# Designing a minibinder against the protease Prp

The target is the ribosomal processing cysteine protease Prp, from Bacillales.

Target sequence: MIAVEILYDGSNIKGFTVEGHAEYAQYGEDIVCSSVSILTIGTINSIIRMCKKEIKIEQDDGYIQVLLPKSIMKKDEAIILLTSMIYNLKDLEQNYPNNIQVLTK

Starting binder sequence: MSAKQRLNSLEVLLRLWEFFVPGGSREAMKALYREVKAAIESSDSDEEAVRAAADLIRRFSEEHGDPVAEDLLRLFE

Backbone model:
Amino acid sequence: MIAVEILYDGSNIKGFTVEGHAEYAQYGEDIVCSSVSILTIGTINSIIRMCKKEIKIEQDDGYIQVLLPKSIMKKDEAIILLTSMIYNLKDLEQNYPNNIQVLTK
Amino acid sequence: MSAKQRLNSLEVLLRLWEFFVPGGSREAMKALYREVKAAIESSDSDEEAVRAAADLIRRFSEEHGDPVAEDLLRLFE
């Protein structure tokens, strides 16, 4: 199972965590893992390209944390892209409720 | 973005991607990073560095057929 937790600073999205390993990528789970990977990586790539700023990543056993600088988290581009990512992750969760969990406020 | 900033961003995106993939693909991603870093460091200009990096990422994308690899190319366009 993959768990995505959305991180907030007040009402602003400041980043997210992903927990659960590619080592859970069994048959049928590859679809969810691939979908989460493209949604998260694609969104972060778009934010970097549009905002032209580097983003921080921190890693620990079995999870990864992505944090936006405060200068980015209030930009319309970042807000829209992260909101879109969350909608798509929530839709994925609805279709694969045993493979992904999305935690929001 | 400078070639160095693009390299740092590539590292971030590759570490995200590495989190989702098995160990065998992990080694290919580390090799891609090293190749791109070396190409940037041996280039005489930012334009040459970005072009050399894009070529390496394009080849990697074609060899692996993963849509994430194609997205990484966008960092160097």

Every structure here is modelled, so each effect on binding is a prediction rather than a measurement.

1. The first candidate is Met1→Leu, at the binder's tip, where methionine rests against the target's Ile48 and Lys52. Its predicted effect is to reduce target engagement relative to the starting design, our baseline. The model finds no reliable placement for the variant. Leucine is just as greasy, but its shorter, branched shape may reach this patch less easily.

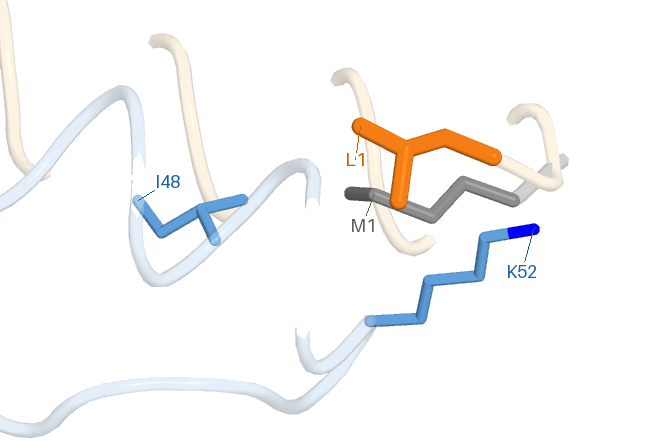
Met1→Leu beside the target's Ile48 and Lys52, with the old side chain gray, the new one orange and target residues blue. These views use one predicted model apiece and draw its polar contacts as dashes; the description keeps to bonds found in a majority of the models.

2. Phe20→Tyr adds a hydroxyl to a ring in the binder's first helix that nestles among the target's Val18, Cys33, Val36 and Ser37. The predicted binding outlook is negative. The complex becomes uncertain, perhaps because this largely nonpolar pocket has little room for a hydroxyl and cannot repay the cost of stripping away its water.

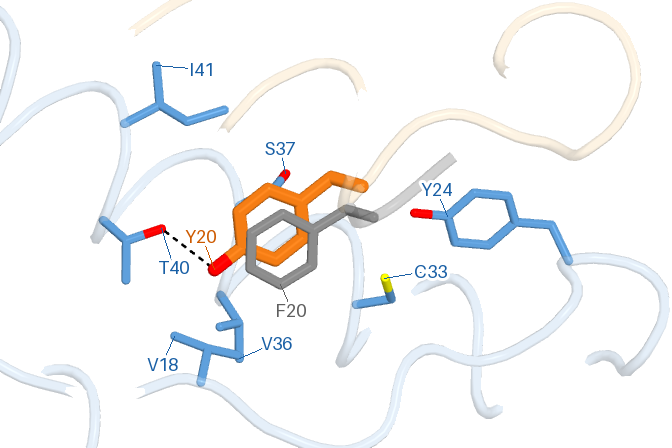
Phe20→Tyr with target residues including Val18, Cys33, Val36 and Ser37.

3. Leu75→Asn alters the binder's fourth helix, where leucine only grazes the target's Asn45, Ile48 and Arg49. This variant is one to drop, as it is predicted to bind worse. Asparagine hydrogen-bonds to Asn45 and Arg49, but the binder loses Asp71's backbone bond to Asn45 and Leu13's contact with Ile44. The new bonds may not compensate for disturbing the neighbors.

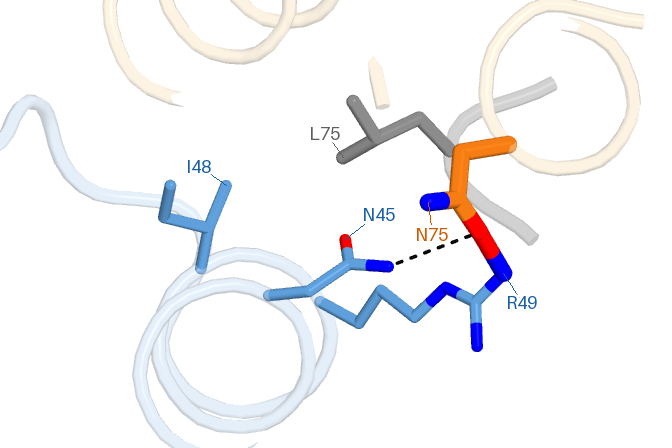
Leu75→Asn near the target's Asn45, Ile48 and Arg49.

4. Leu13→Phe enlarges a first-helix side chain that lies against the target's Ile44 and Asn45. The variant is thought to be far less able to bind. No dependable pose emerges, and a plausible explanation is that the rigid ring is too bulky to fit between the two helices.

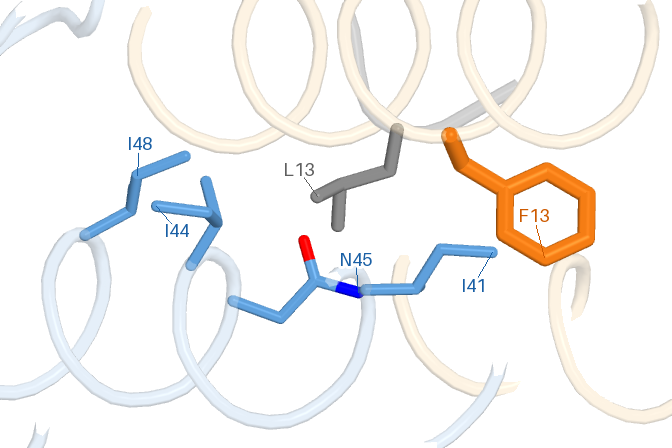
Leu13→Phe with the target's Ile41, Ile44, Asn45 and Ile48.

5. Met1→Lys puts a charge on the binder residue that meets the target's Ile48 and Lys52. In the prediction, this leaves the binder holding on much less tightly. Its position on the target is unresolved. Repulsion from Lys52 may contribute, and since leucine also falls short, the site seems to favor a chain that is both flexible and uncharged.

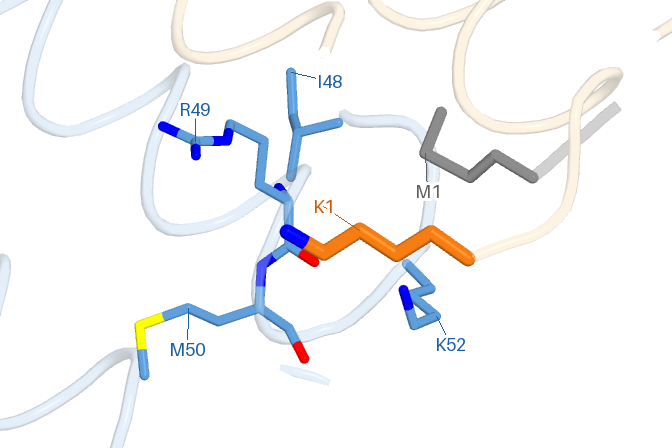
Met1→Lys, laid onto the earlier design's pose, near the target's Ile48, Arg49, Met50 and Lys52.

6. Phe20→His swaps the ring that sits among the target's Val18, Cys33, Val36 and Ser37 for a smaller, polar one. Predicted binding goes down sharply. The model cannot settle on an arrangement for the pair. As with tyrosine, polar atoms appear unwelcome here, and histidine would also fill less of the pocket.

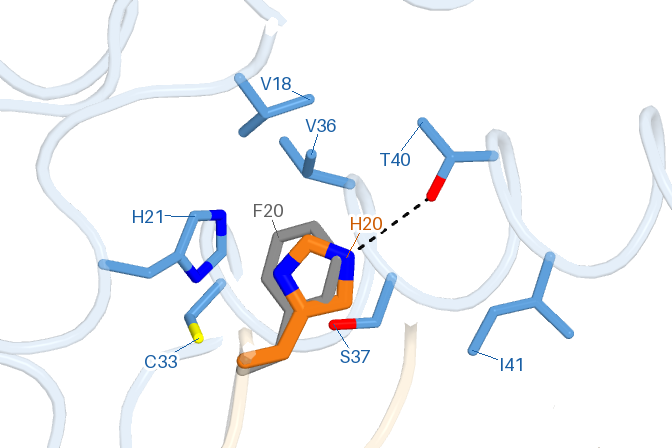
Phe20→His with target residues including Val18, Cys33, Val36 and Ser37.

7. Val21→Ala trims a binder loop residue that has no lasting contact with the target. Computed target engagement falls below the baseline. Alanine makes no steady contact either, so the interface does not explain this result.

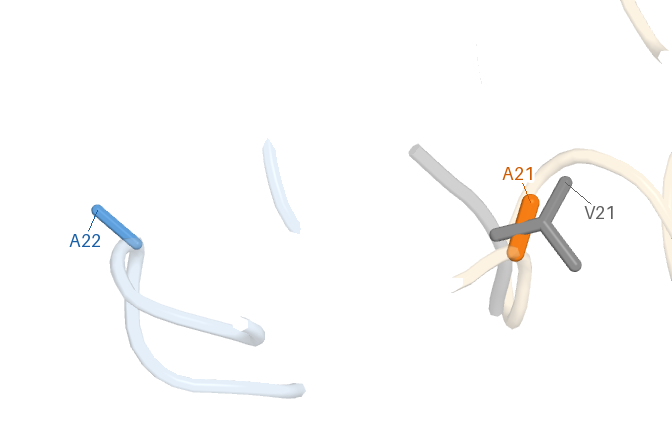
Val21→Ala near the target's Ala22.

8. Leu72→Ile reshapes a fourth-helix residue that just brushes the target's Asn45. The computed outlook for binding is unfavorable. Isoleucine brushes Asn45 too, but the binder's Trp17 loses touch with Ile41, and its Phe20 with Cys33. Moving the branch nearer the backbone may shift how the binder's helices fit together.

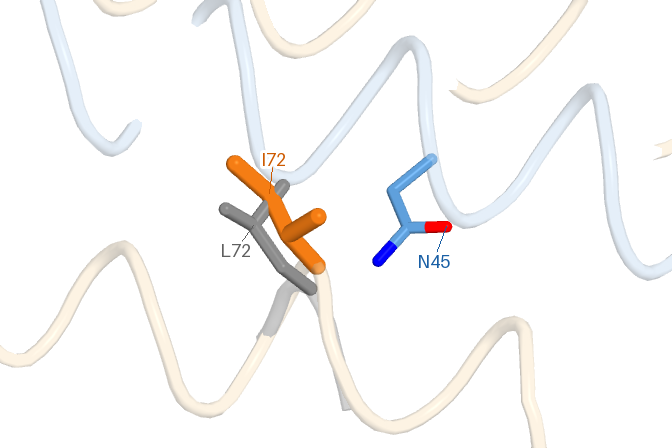
Leu72→Ile beside the target's Asn45.

9. Val68→Asn places an amide in the fourth helix, where valine makes no consistent target contact. This one is a keeper, predicted to bind far better, and it becomes the baseline. Asn68 hydrogen-bonds to the target's Ser37 and leans against Ile41. Nearby, the binder's Pro67 reaches Ile38 and Asp71 adds a hydrogen bond to Asn45, while Leu16 trades Ile44 for Thr40 and Arg74 no longer crowds the like charge of Arg49. An idle position now has a polar partner, which likely helps seat the whole helix.

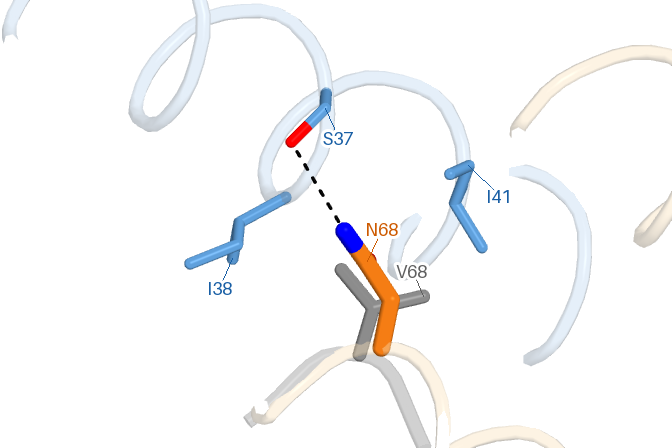
Val68→Asn with the target's Ser37, Ile38 and Ile41.

10. Val12→Phe introduces a ring where the binder's first helix lightly touches the target's Ile55 and Ile57. The variant is expected to be much less capable of binding. It has no trustworthy pose, which suggests that valine's light contact does not mean there is room for a ring.

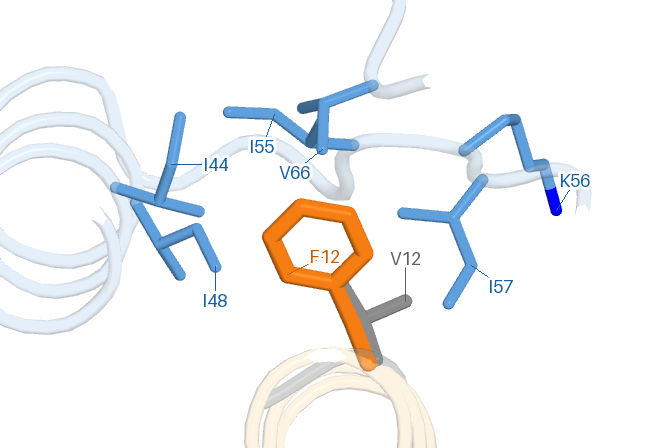
Val12→Phe, laid onto the earlier design's pose, with target residues including Ile48, Ile55 and Ile57.

11. Phe19→Asn replaces a binder ring that spreads across the target's Val18, Glu19, Gly62, Tyr63 and Ile64. Probably, going by the model, this leaves binding much weaker. The docking becomes doubtful. A small amide presumably cannot cover the broad surface that phenylalanine buries along the target's strands.

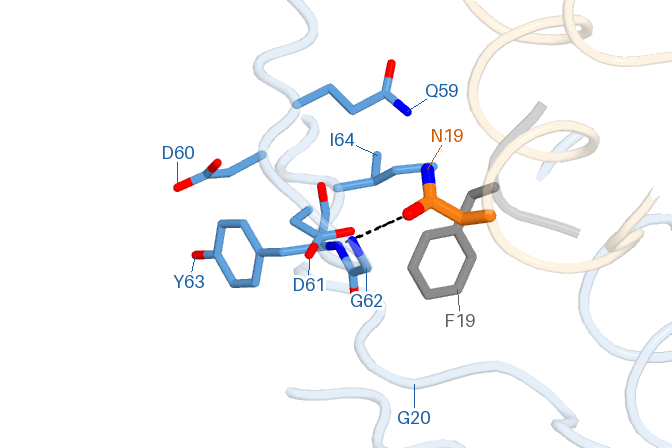
Phe19→Asn with target residues including Gly62, Tyr63 and Ile64.

12. Leu75→Asp brings a negative charge to the binder position that skims the target's Asn45, Ile48 and Arg49. What happens to predicted binding is a steep drop. Aspartate forms a salt bridge with Arg49, yet the binder's Asn8 loses its hydrogen bond to Glu54 and Leu13 slips off Ile44, among other shifts. Both polar replacements gain bonds and still fare worse, so leucine's hydrophobic bulk may support the surrounding structure.

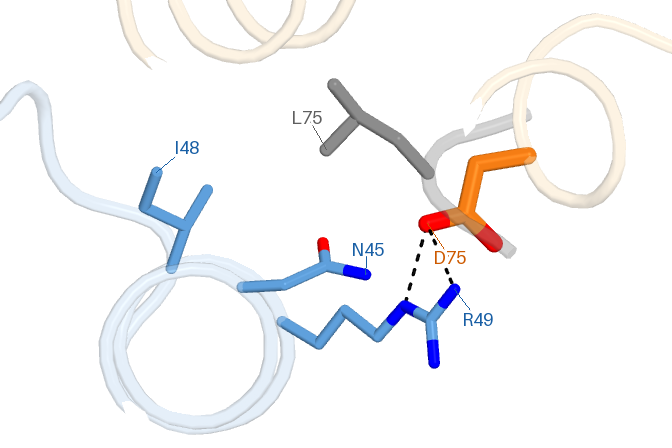
Leu75→Asp near the target's Asn45, Ile48 and Arg49.

13. Leu13→Ser shrinks a binder side chain that now contacts the target's Ile44, Asn45 and Ile48. The modelled effect on target engagement is a large reduction. Serine hydrogen-bonds to Asn45 but gives up both isoleucines, and contacts near the binder's tip rearrange. Taken with phenylalanine, this points to a site that needs a medium-sized nonpolar residue.

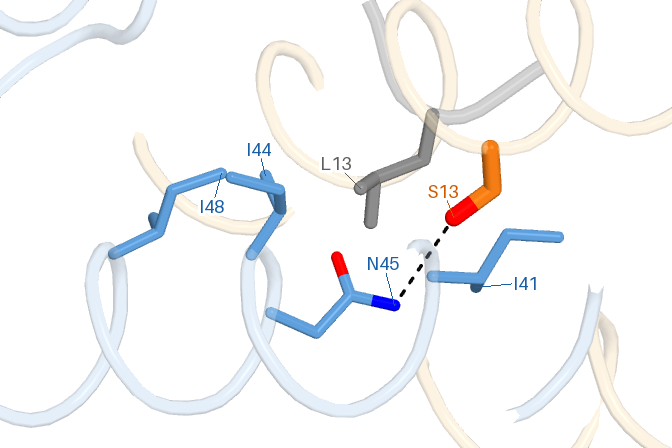
Leu13→Ser with the target's Ile41, Ile44, Asn45 and Ile48.

14. Arg15→Lys keeps the positive charge on a first-helix residue lying along the target's Ile57 and Gln59. The predicted binding outlook is positive, and the candidate joins Asn68 in a new baseline. Lysine touches the same residues, so the contacts offer no clear reason. Its slimmer end may simply sit more comfortably against the strand.

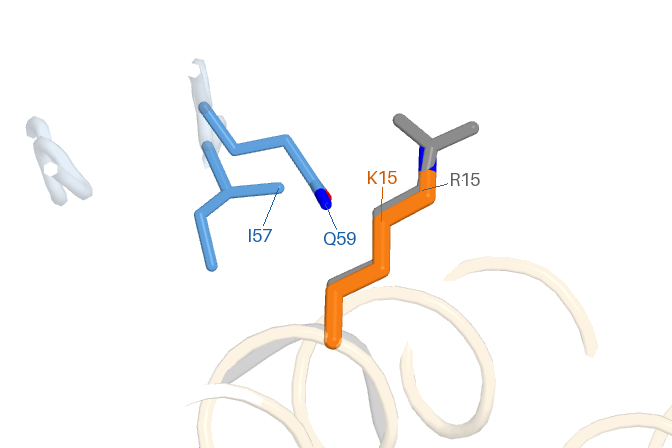
Arg15→Lys beside the target's Ile57 and Gln59.

15. Arg74→Ser shortens a fourth-helix residue that rests against the target's Arg49 and hydrogen-bonds to it through the binder's backbone. The variant is dropped, with weaker binding predicted. Serine still touches Arg49 and bonds to Asn45, but the binder's Asp71 loses a hydrogen bond to that same asparagine. The new bond may merely displace a more useful one.

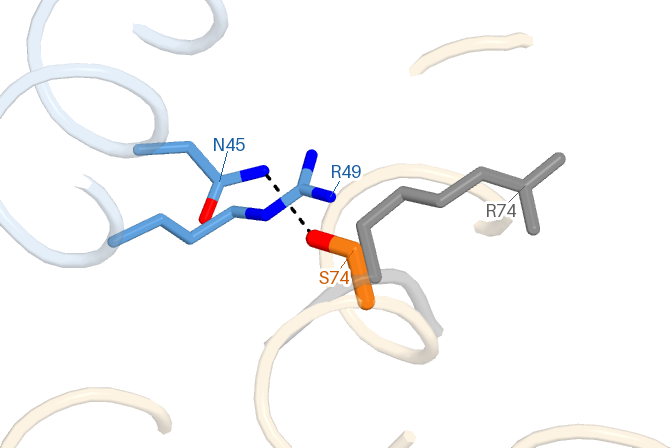
Arg74→Ser near the target's Asn45 and Arg49.

16. Phe20→Met puts a flexible nonpolar chain in place of the binder ring, which now contacts the target's Ile2, Val18, Cys33, Val36 and Ser37. The binder is thought to be left far less able to bind. Methionine picks up Thr40 but misses Ile2 and Cys33, while the binder's Lys15 parts from Gln59 and its Phe19 from Glu19. Together with tyrosine and histidine, this implies that the pocket needs both phenylalanine's shape and its nonpolar character.

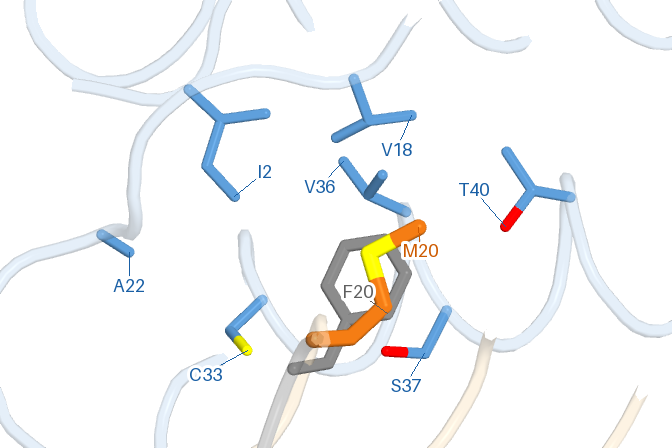
Phe20→Met with target residues including Ile2, Val18, Cys33 and Thr40.

17. Leu16→Ile moves the branch of a first-helix side chain that sits against the target's Thr40, Ile41 and Ile64. The prediction is that it leaves the binder gripping more tightly, so it enters the baseline. Isoleucine keeps Ile41 and Ile64, gives up Thr40, and reaches Ile44 and Val66. Its shape seems better suited to this hydrophobic groove between the target's helix and strand.

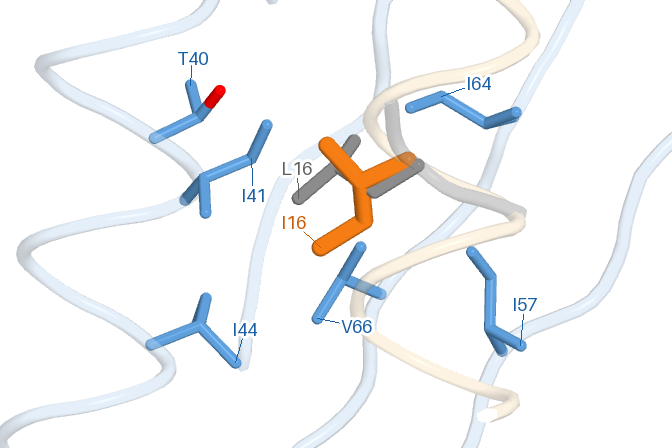
Leu16→Ile with target residues including Thr40, Ile41, Ile44, Ile64 and Val66.

The best design overall carries Val68→Asn, Arg15→Lys and Leu16→Ile. It is predicted to bind far better than the starting design, and its interface is modelled with confidence.

Final binder sequence: MSAKQRLNSLEVLLKIWEFFVPGGSREAMKALYREVKAAIESSDSDEEAVRAAADLIRRFSEEHGDPNAEDLLRLFE

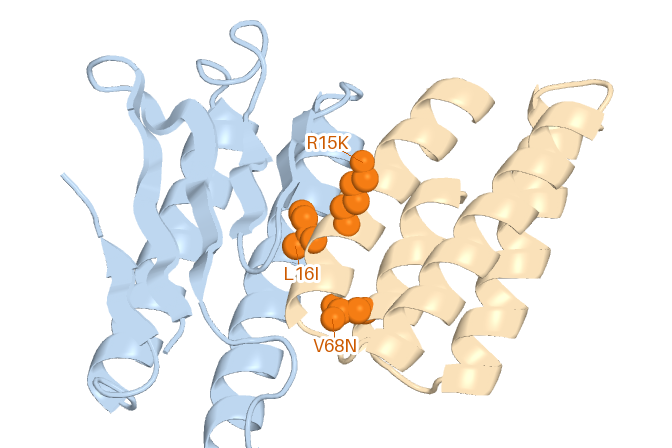
The final complex, with the target pale blue, the binder pale orange and the side chains that differ from the start as orange spheres.

So what does Prp want from a binder? The predictions favor a closely fitted hydrophobic face on the first helix. Phe20 fills the pocket around the target's Val18, Cys33 and Val36, and Phe19 covers the strands near Tyr63 and Ile64. Along the target's isoleucine-rich surface, the preferred binder residues are isoleucine at 16, medium-sized leucine at 13 and small valine at 12. At the edges, they are methionine at 1 and lysine at 15.

On the fourth helix, the predictions favor well-placed polar groups: Asn68 paired with the target's Ser37, Asp71 with its Asn45, and Arg74 alongside its Arg49. The binder's Val21, Leu72 and Leu75 look worth keeping despite little or no direct contact.

The changes to avoid, by these predictions, are rings at 12 or 13, polar replacements at 13, 19, 20 or 75, a flexible chain at 20 and a positive charge at 1. A new hydrogen bond or salt bridge appears to pay off at an idle position like 68, but not where it comes at the expense of hydrophobic support or a neighbor's bond.